The target is an ArnR1-like winged helix-turn-helix domain-containing protein from Candidatus Marsarchaeota group 2, with the sequence: MSVKKKRTKLDLYATILEVVRRFDGGARVTKISYGVGMPVDRLRVFLKELEQFGFLVRTTGESRETLYRVTSRGQRYLKTYWQLVGLLEPIDIHD

The starting binder is a nanobody (VHH) of 123 residues: QVQLVESGGGLVQAGGSLRLSCAASGRPIGFYPVAWFRQAPGKEREFVAAVSGSGYTGYADSVKGRFTISRDNAKNTVFLQMNSLKPEDTAVYYCAAKIGLLGLRRPESYDYWGQGTQVTVSS

Folding the sequences together gives this model.
Amino acid sequence: MSVKKKRTKLDLYATILEVVRRFDGGARVTKISYGVGMPVDRLRVFLKELEQFGFLVRTTGESRETLYRVTSRGQRYLKTYWQLVGLLEPIDIHD
Amino acid sequence: QVQLVESGGGLVQAGGSLRLSCAASGRPIGFYPVAWFRQAPGKEREFVAAVSGSGYTGYADSVKGRFTISRDNAKNTVFLQMNSLKPEDTAVYYCAAKIGLLGLRRPESYDYWGQGTQVTVSS
Repeated sequence: MSVKKKRTKLDLYATILEVVRRFDGGARVTKISYGVGMPVDRLRVFLKELEQFGFLVRTTGESRETLYRVTSRGQRYLKTYWQLVGLLEPIDIHD
Repeated sequence: QVQLVESGGGLVQAGGSLRLSCAASGRPIGFYPVAWFRQAPGKEREFVAAVSGSGYTGYADSVKGRFTISRDNAKNTVFLQMNSLKPEDTAVYYCAAKIGLLGLRRPESYDYWGQGTQVTVSS
């Protein structure tokens, strides 16, 4: 997937949480990597940060795989971030 | 890669309704924000509505209360229900998708675009 613009960390957190949220039973890291368009090694850094903020938790799936789920705090982050991006729209400093 | 195809456009009398569909292929769009833009002759593309992967929505003031954006991730499709149509709504309607949420109302922030569907509202 082509990325034309540098993504801010706050926008990247929201993107990761949106992908994880799509999987009701939890998301494996490879599915998150696919949805975000980021290699697993790099993604794990952000997943650790999101766990430290309390936006994600890990659980164990039926096949003993690690699954990530969005917490209530993570869902609140997504709602708040949506409101924030709405306030930033649009910023035109050239035309 | 994501390919987007709009459908549901047509000719309708003022006060009428249309429902536009944006079907995605190549990748599931349930992860991504999707927006509708429209372009009337001689004008720039303008934002109409957007929906996030989580289902949060936003609307241009000119369509608020008349248009509803929704998504059906099982069908990999986003819809725009347009009610109480006015001649001023006449335009080619485009759906677009992007990674990330910043810049939802700016056409230049979107990487994937459909070919557009014509909506014509007559008096």

Residues are numbered sequentially along each chain, not by an antibody scheme. Every structure and binding outcome here is a computed prediction, and none has been measured in the laboratory.

The site is mostly helical. One stretch of the target supplies Asp11, Ala14, Thr15, Glu18, Val19, Arg21 and Arg22, a second Tyr34, Gly35 and Val36, and a third Leu78, Lys79, Tyr81, Trp82 and Val85, while loops add Phe23 and Glu89. At the start, the nanobody's first binding loop, CDR1, lies against target Arg22 and Tyr34. CDR2 spans Glu18 and Trp82, and CDR3 reaches Asp11, Trp82 and Glu89. Each variant is made from, and compared with, the best design so far, called the parent.

Changing leucine 102 to arginine in CDR3 is predicted to weaken binding greatly. The backbone of Leu102 hydrogen-bonds to target Asp11, and an arginine might seem a natural partner for that acid. Yet the variant cannot be placed reliably on the target. A long, charged side chain may be a poor fit where the backbone already lies so close. The parent stays.

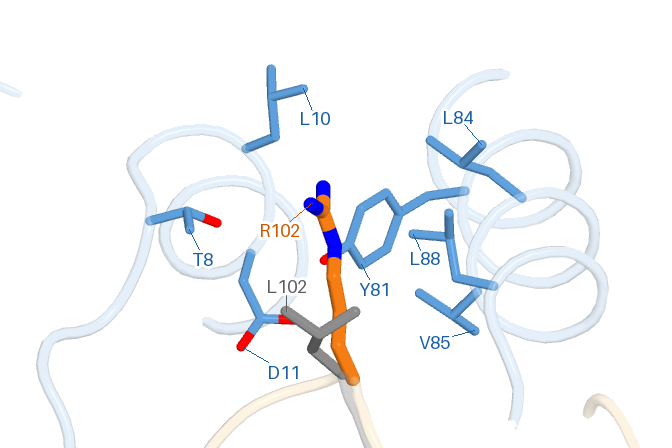
Leucine 102 to arginine, overlaid on the parent's pose near target Asp11, Tyr81 and Val85, with the old side chain gray, the new one orange and target residues blue. Only one of the repeated predictions is pictured each time, with dashes for its possible hydrogen bonds; only those that persist from model to model count as bonds in the text.

Proline 33 to threonine in CDR1, together with glutamate 108 to serine in CDR3, is expected to help. Position 33 has no consistent contact before or after, and position 108 only grazes the target near Lys5. Elsewhere, binder Ser54 and Leu101 settle against target Glu18, and the backbone of binder Gly103 bonds to target Glu89. Binder Tyr32 loses its bond to target Gly35, and Ser54 its packing against target Arg21. The loops may have adjusted, but neither substitution can be credited alone. This variant becomes the parent.

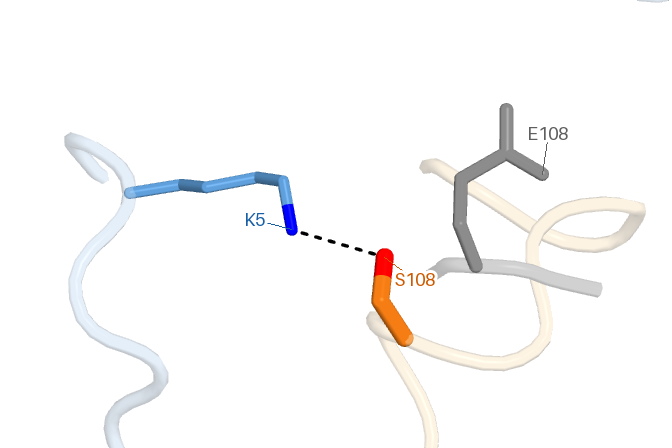
Glutamate 108 to serine, beside target Lys5.

Serine 52 to histidine in CDR2 is expected to hurt badly. In the parent, Ser52 hydrogen-bonds to target Glu18 and rests against Trp82, whereas the variant has no dependable binding arrangement. The space between those target residues probably admits a hydroxyl but not a ring, and serine is retained.

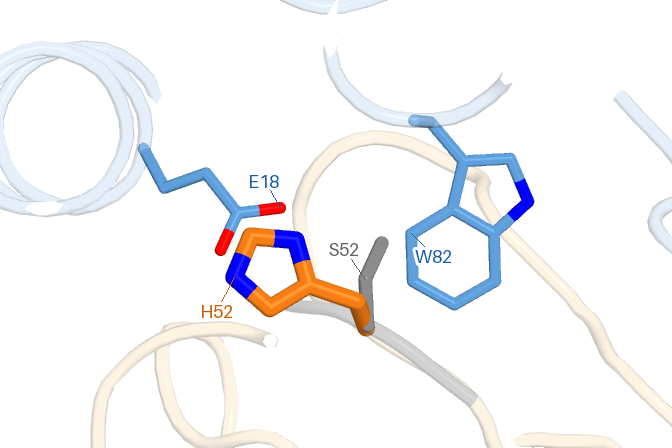
Serine 52 to histidine, overlaid on the parent's pose with target Glu18 and Trp82.

In CDR3, leucine 104 to threonine is predicted to weaken binding sharply. Leu104 lies against target Trp82, Val85 and Glu89, and its backbone bonds to Glu89. With threonine, the model finds no convincing complex. The shorter, more polar side chain likely cannot cover the nonpolar surface of the tryptophan and valine. Leucine stays.

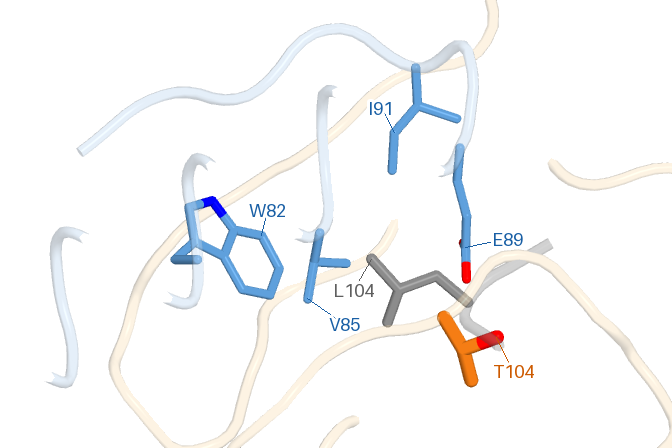
Leucine 104 to threonine, overlaid on the parent's pose with target Trp82, Val85 and Glu89.

A variant with tyrosine 56 to glutamate in CDR2 is predicted to weaken binding. The tyrosine spreads over target Leu78, Lys79, Trp82 and Asp95 and bonds to the Lys79 backbone. Glutamate keeps only the Trp82 contact and forms no salt bridge with the lysine. Binder Ser54 also loses its bond to target Arg21, and binder Leu101 its packing against target Ala14 and Glu18. A broad ring seems to suit this surface better than a charge, and the parent stands.

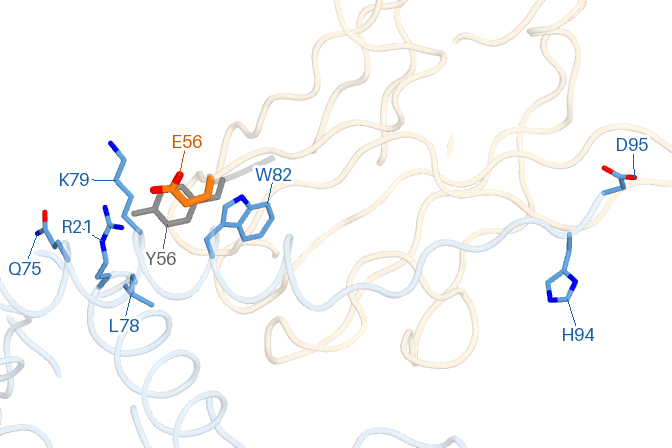
Tyrosine 56 to glutamate, among target Leu78, Lys79, Trp82 and Asp95.

Pairing phenylalanine 31 to aspartate in CDR1 with glycine 58 to alanine in CDR2 is expected to hurt. Phe31 nestles among target Val19, Arg22, Phe23, Tyr34 and Gly35, and aspartate trades all of this for a salt bridge to Arg22. Position 58 only brushes the target in either form, and the bond from binder Gly103 to target Glu89 disappears. Lost aromatic packing is a plausible cause, though the alanine may contribute. Neither substitution is kept.

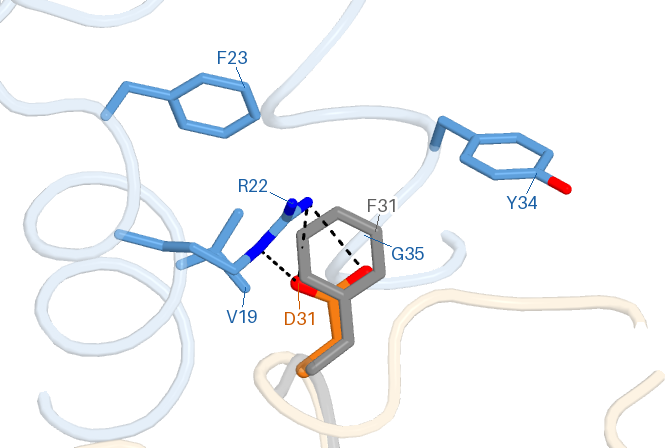
Phenylalanine 31 to aspartate, with target Val19, Arg22, Phe23, Tyr34 and Gly35.

Tyrosine 56 to arginine with threonine 57 to isoleucine, both in CDR2, is predicted to weaken binding. Arg56 still meets target Trp82 but leaves Leu78 and Lys79 for the target's tail, forming a salt bridge with Asp95. Ile57 keeps a backbone bond to target His94 but loses the one to Trp82. The whole nanobody shifts, and its Phe31 parts from target Phe23 and Tyr34. The new charge pair apparently does not repay these losses, so the parent is unchanged.

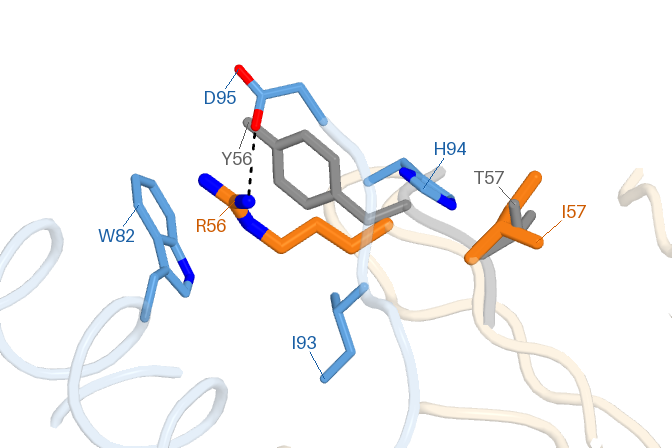
Tyrosine 56 to arginine and threonine 57 to isoleucine, with the parent overlaid on the variant's pose near target Trp82, Ile93, His94 and Asp95.

Leucine 101 to phenylalanine in CDR3 is predicted to strengthen binding. The new residue preserves the backbone bond to target Asp11 and the packing against Ala14, Glu18, Tyr81 and Trp82, and it also reaches Leu78. Binder Ser54 gives up its packing against target Glu18. The larger, flat ring probably fills this largely nonpolar pocket between helices more completely. Phe101 joins the parent.

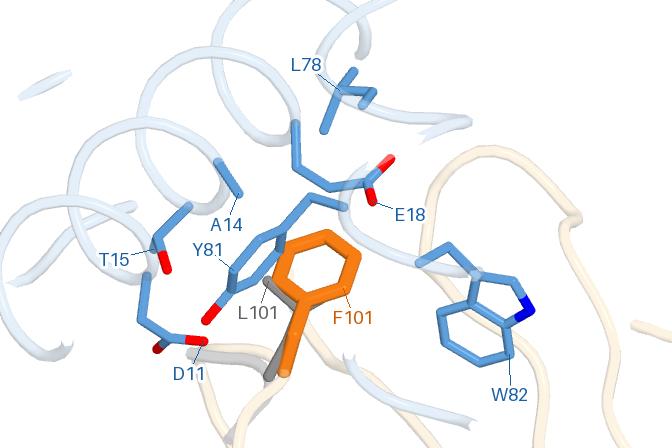
Leucine 101 to phenylalanine, among target Ala14, Glu18, Leu78, Tyr81 and Trp82.

In CDR2, alanine 50 to aspartate is expected to hurt severely. Alanine scarcely reaches target Trp82, while aspartate presses against it, and the backbone bond from binder Thr57 to that tryptophan is lost. Added contact need not be favorable: a carboxylate here probably sheds water without gaining a charged partner, and it may crowd the ring. Alanine remains.

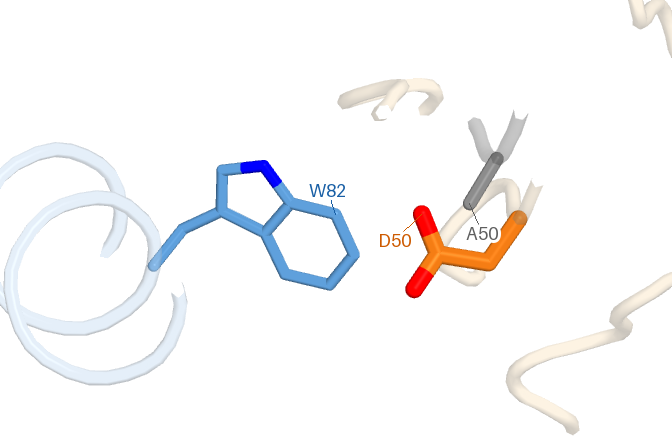
Alanine 50 to aspartate, next to target Trp82.

Combining isoleucine 99 to leucine with tyrosine 110 to leucine, both in CDR3, is predicted to strengthen binding greatly. Leu99 keeps the contact with target Thr15 and adds Val36, while position 110 has no lasting contact in either form. Binder Lys98 gains a salt bridge to target Asp11, the backbone of binder Gly100 bonds to target Thr15, and binder Thr33 now meets target Trp82. Leucine branches farther from the backbone than isoleucine does, which may let the loop seat better, although an indirect effect from position 110 cannot be excluded. Both substitutions pass into the parent.

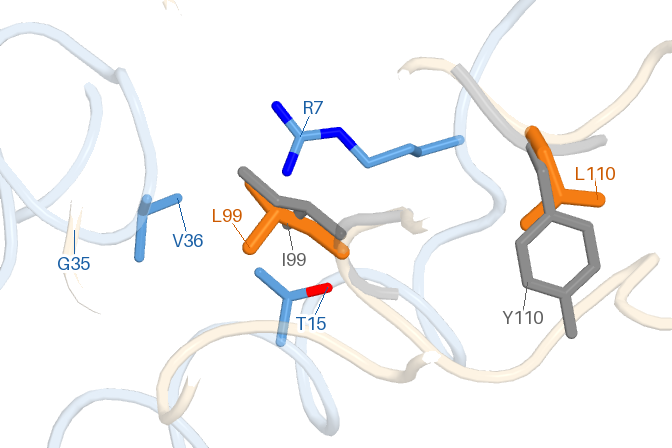
Isoleucine 99 to leucine and tyrosine 110 to leucine, with target Arg7, Thr15, Gly35 and Val36.

Glycine 100 to glutamate plus phenylalanine 101 to aspartate, again in CDR3, is expected to hurt greatly. In the parent these residues make backbone bonds to target Thr15 and Asp11 and fill the pocket by Tyr81 and Trp82. The variant yields no trustworthy placement. Removing the ring while bringing acids near target Asp11 and Glu18 likely combines lost packing with repulsion. Both are discarded.

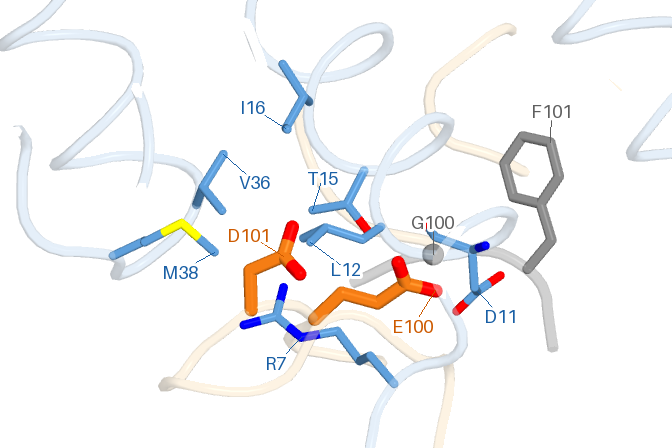
Glycine 100 to glutamate and phenylalanine 101 to aspartate, overlaid on the parent's pose near target Asp11, Thr15 and Val36.

Changing serine 54 to asparagine in CDR2 is predicted to weaken binding by a wide margin. Ser54 bonds to target Glu18 through both backbone and hydroxyl, and to Arg21 as well. Asparagine loses this network and lies against target Trp82 instead. The nanobody moves, separating its Phe31 from target Tyr34 and its Thr33 from Trp82, despite new contacts elsewhere. Asparagine can also form hydrogen bonds, so serine's short reach is probably what matters. The parent keeps it.

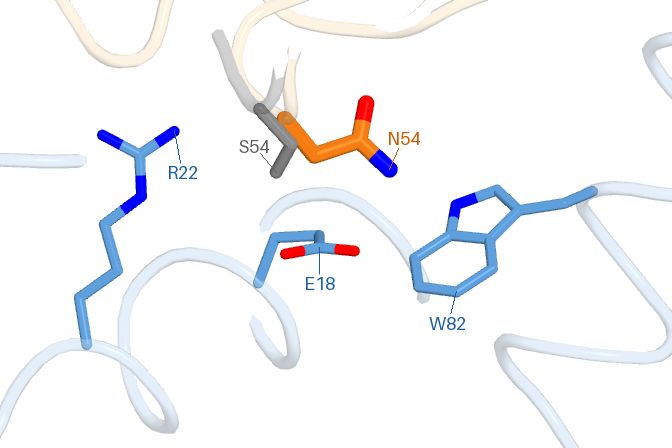
Serine 54 to asparagine, with the parent overlaid on the variant's pose near target Glu18, Arg22 and Trp82.

Arginine 27 to tyrosine in CDR1 is expected to hurt. Both side chains lie against target Tyr34 and hydrogen-bond to the backbone of Tyr34 and Gly35, and the variant even adds a backbone bond from binder Gly53 to target Arg22. The contacts do not explain this result. Arginine is retained.

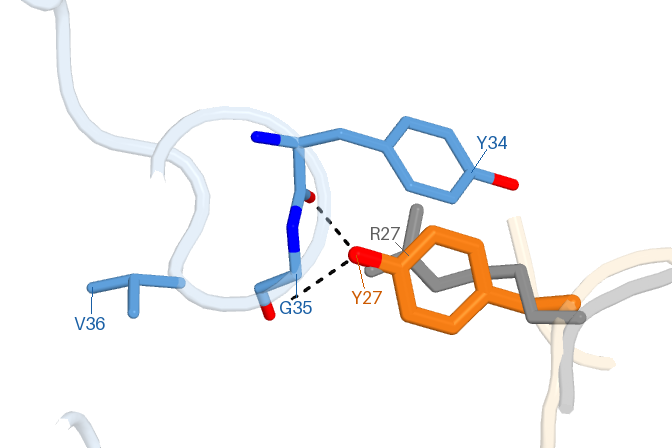
Arginine 27 to tyrosine, beside target Tyr34, Gly35 and Val36.

Leucine 99 to glutamate in CDR3 is predicted to weaken binding drastically. Leu99 rests against target Thr15 and Val36, and with glutamate the model cannot settle on a complex. Since both isoleucine and leucine are accommodated here, the position appears to need a nonpolar side chain. The substitution is dropped.

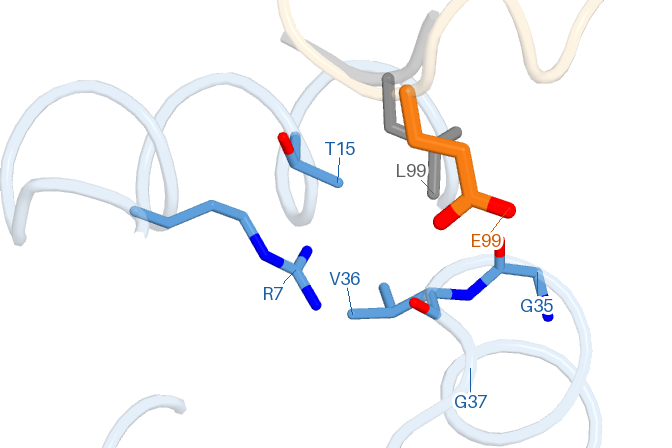
Leucine 99 to glutamate, overlaid on the parent's pose with target Arg7, Thr15 and Val36.

In the same loop, phenylalanine 101 to lysine is expected to hurt. Lysine keeps the backbone bond to target Asp11, still touches Tyr81 and Trp82, and forms a salt bridge with Glu18. However, it loses Ala14 and Leu78, and the salt bridge from binder Lys98 to target Asp11 breaks. Its hydrocarbon stem seems only a partial replacement for the ring, even with new binder contacts to the target's tail. Phenylalanine stays.

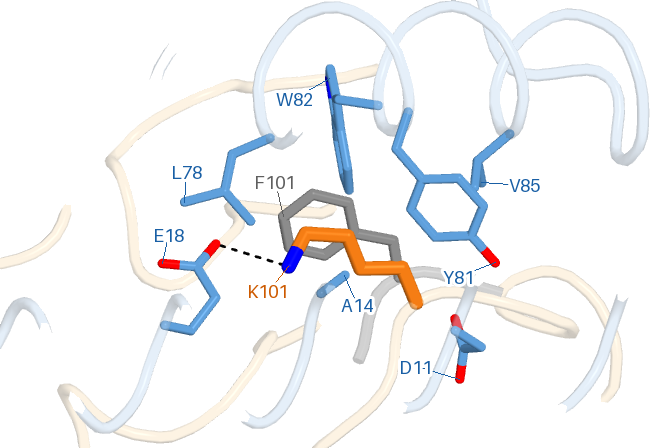
Phenylalanine 101 to lysine, among target Asp11, Ala14, Glu18, Leu78, Tyr81 and Trp82.

Alanine 50 to leucine in CDR2, with glycine 100 to glutamine in CDR3, is predicted to weaken binding greatly. Leu50 presses against target Trp82, and Gln100 lacks glycine's backbone bond to target Thr15. Backbone bonds from binder Ser54 to target Glu18 and from binder Thr57 to target Trp82 also vanish. The latter is lost with aspartate at position 50 too, which suggests crowding there, but the effects of the two substitutions cannot be separated. The parent stands.

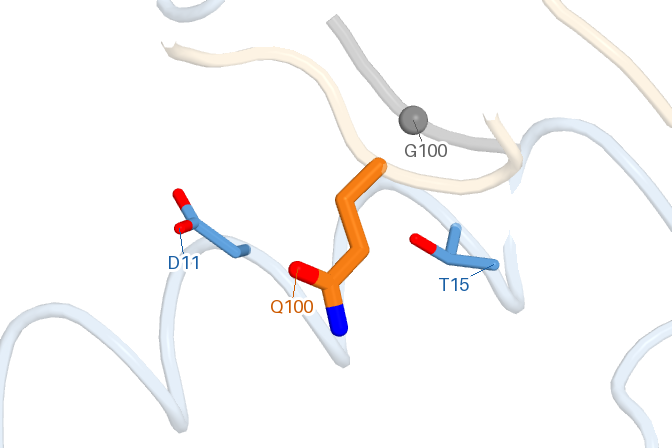
Glycine 100 to glutamine, with target Asp11 and Thr15.

The best design carries proline 33 to threonine, isoleucine 99 to leucine, leucine 101 to phenylalanine, glutamate 108 to serine and tyrosine 110 to leucine. It is predicted to bind far more strongly than the starting nanobody, with a confidently modelled interface. Its sequence is: QVQLVESGGGLVQAGGSLRLSCAASGRPIGFYTVAWFRQAPGKEREFVAAVSGSGYTGYADSVKGRFTISRDNAKNTVFLQMNSLKPEDTAVYYCAAKLGFLGLRRPSSLDYWGQGTQVTVSS

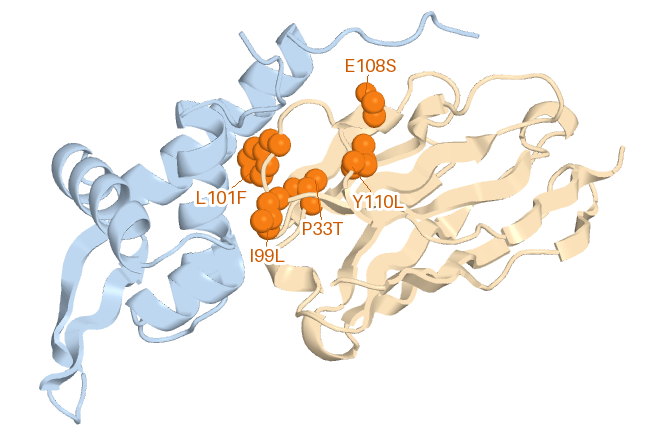
The whole final complex, with the target pale blue, the binder pale orange and the side chains that differ from the start as orange spheres.

Against this target, the predictions favor a nonpolar CDR3 core held in place by backbone hydrogen bonds. Binder position 101 does best with an aromatic ring in the pocket lined by target Ala14, Leu78, Tyr81 and Trp82. Leucine suits binder position 99, against target Thr15 and Val36, and leucines are also worth keeping at binder positions 102 and 104. Around this core, the favored binder retains the aromatic rings of Phe31 and Tyr56, Arg27 beside target Tyr34, and Lys98 paired with target Asp11.

Where the chains come close, the predictions favor small binder residues: Ser52 and Ser54 by target Glu18, Ala50 by target Trp82, and probably Gly100 by target Thr15, though that glycine is never changed alone. They argue against enlarging these residues and against putting charges in place of the nonpolar or aromatic contacts. Even when such a replacement gains a salt bridge, as at binder positions 31, 56 and 101, the variant carrying it is predicted to bind more weakly.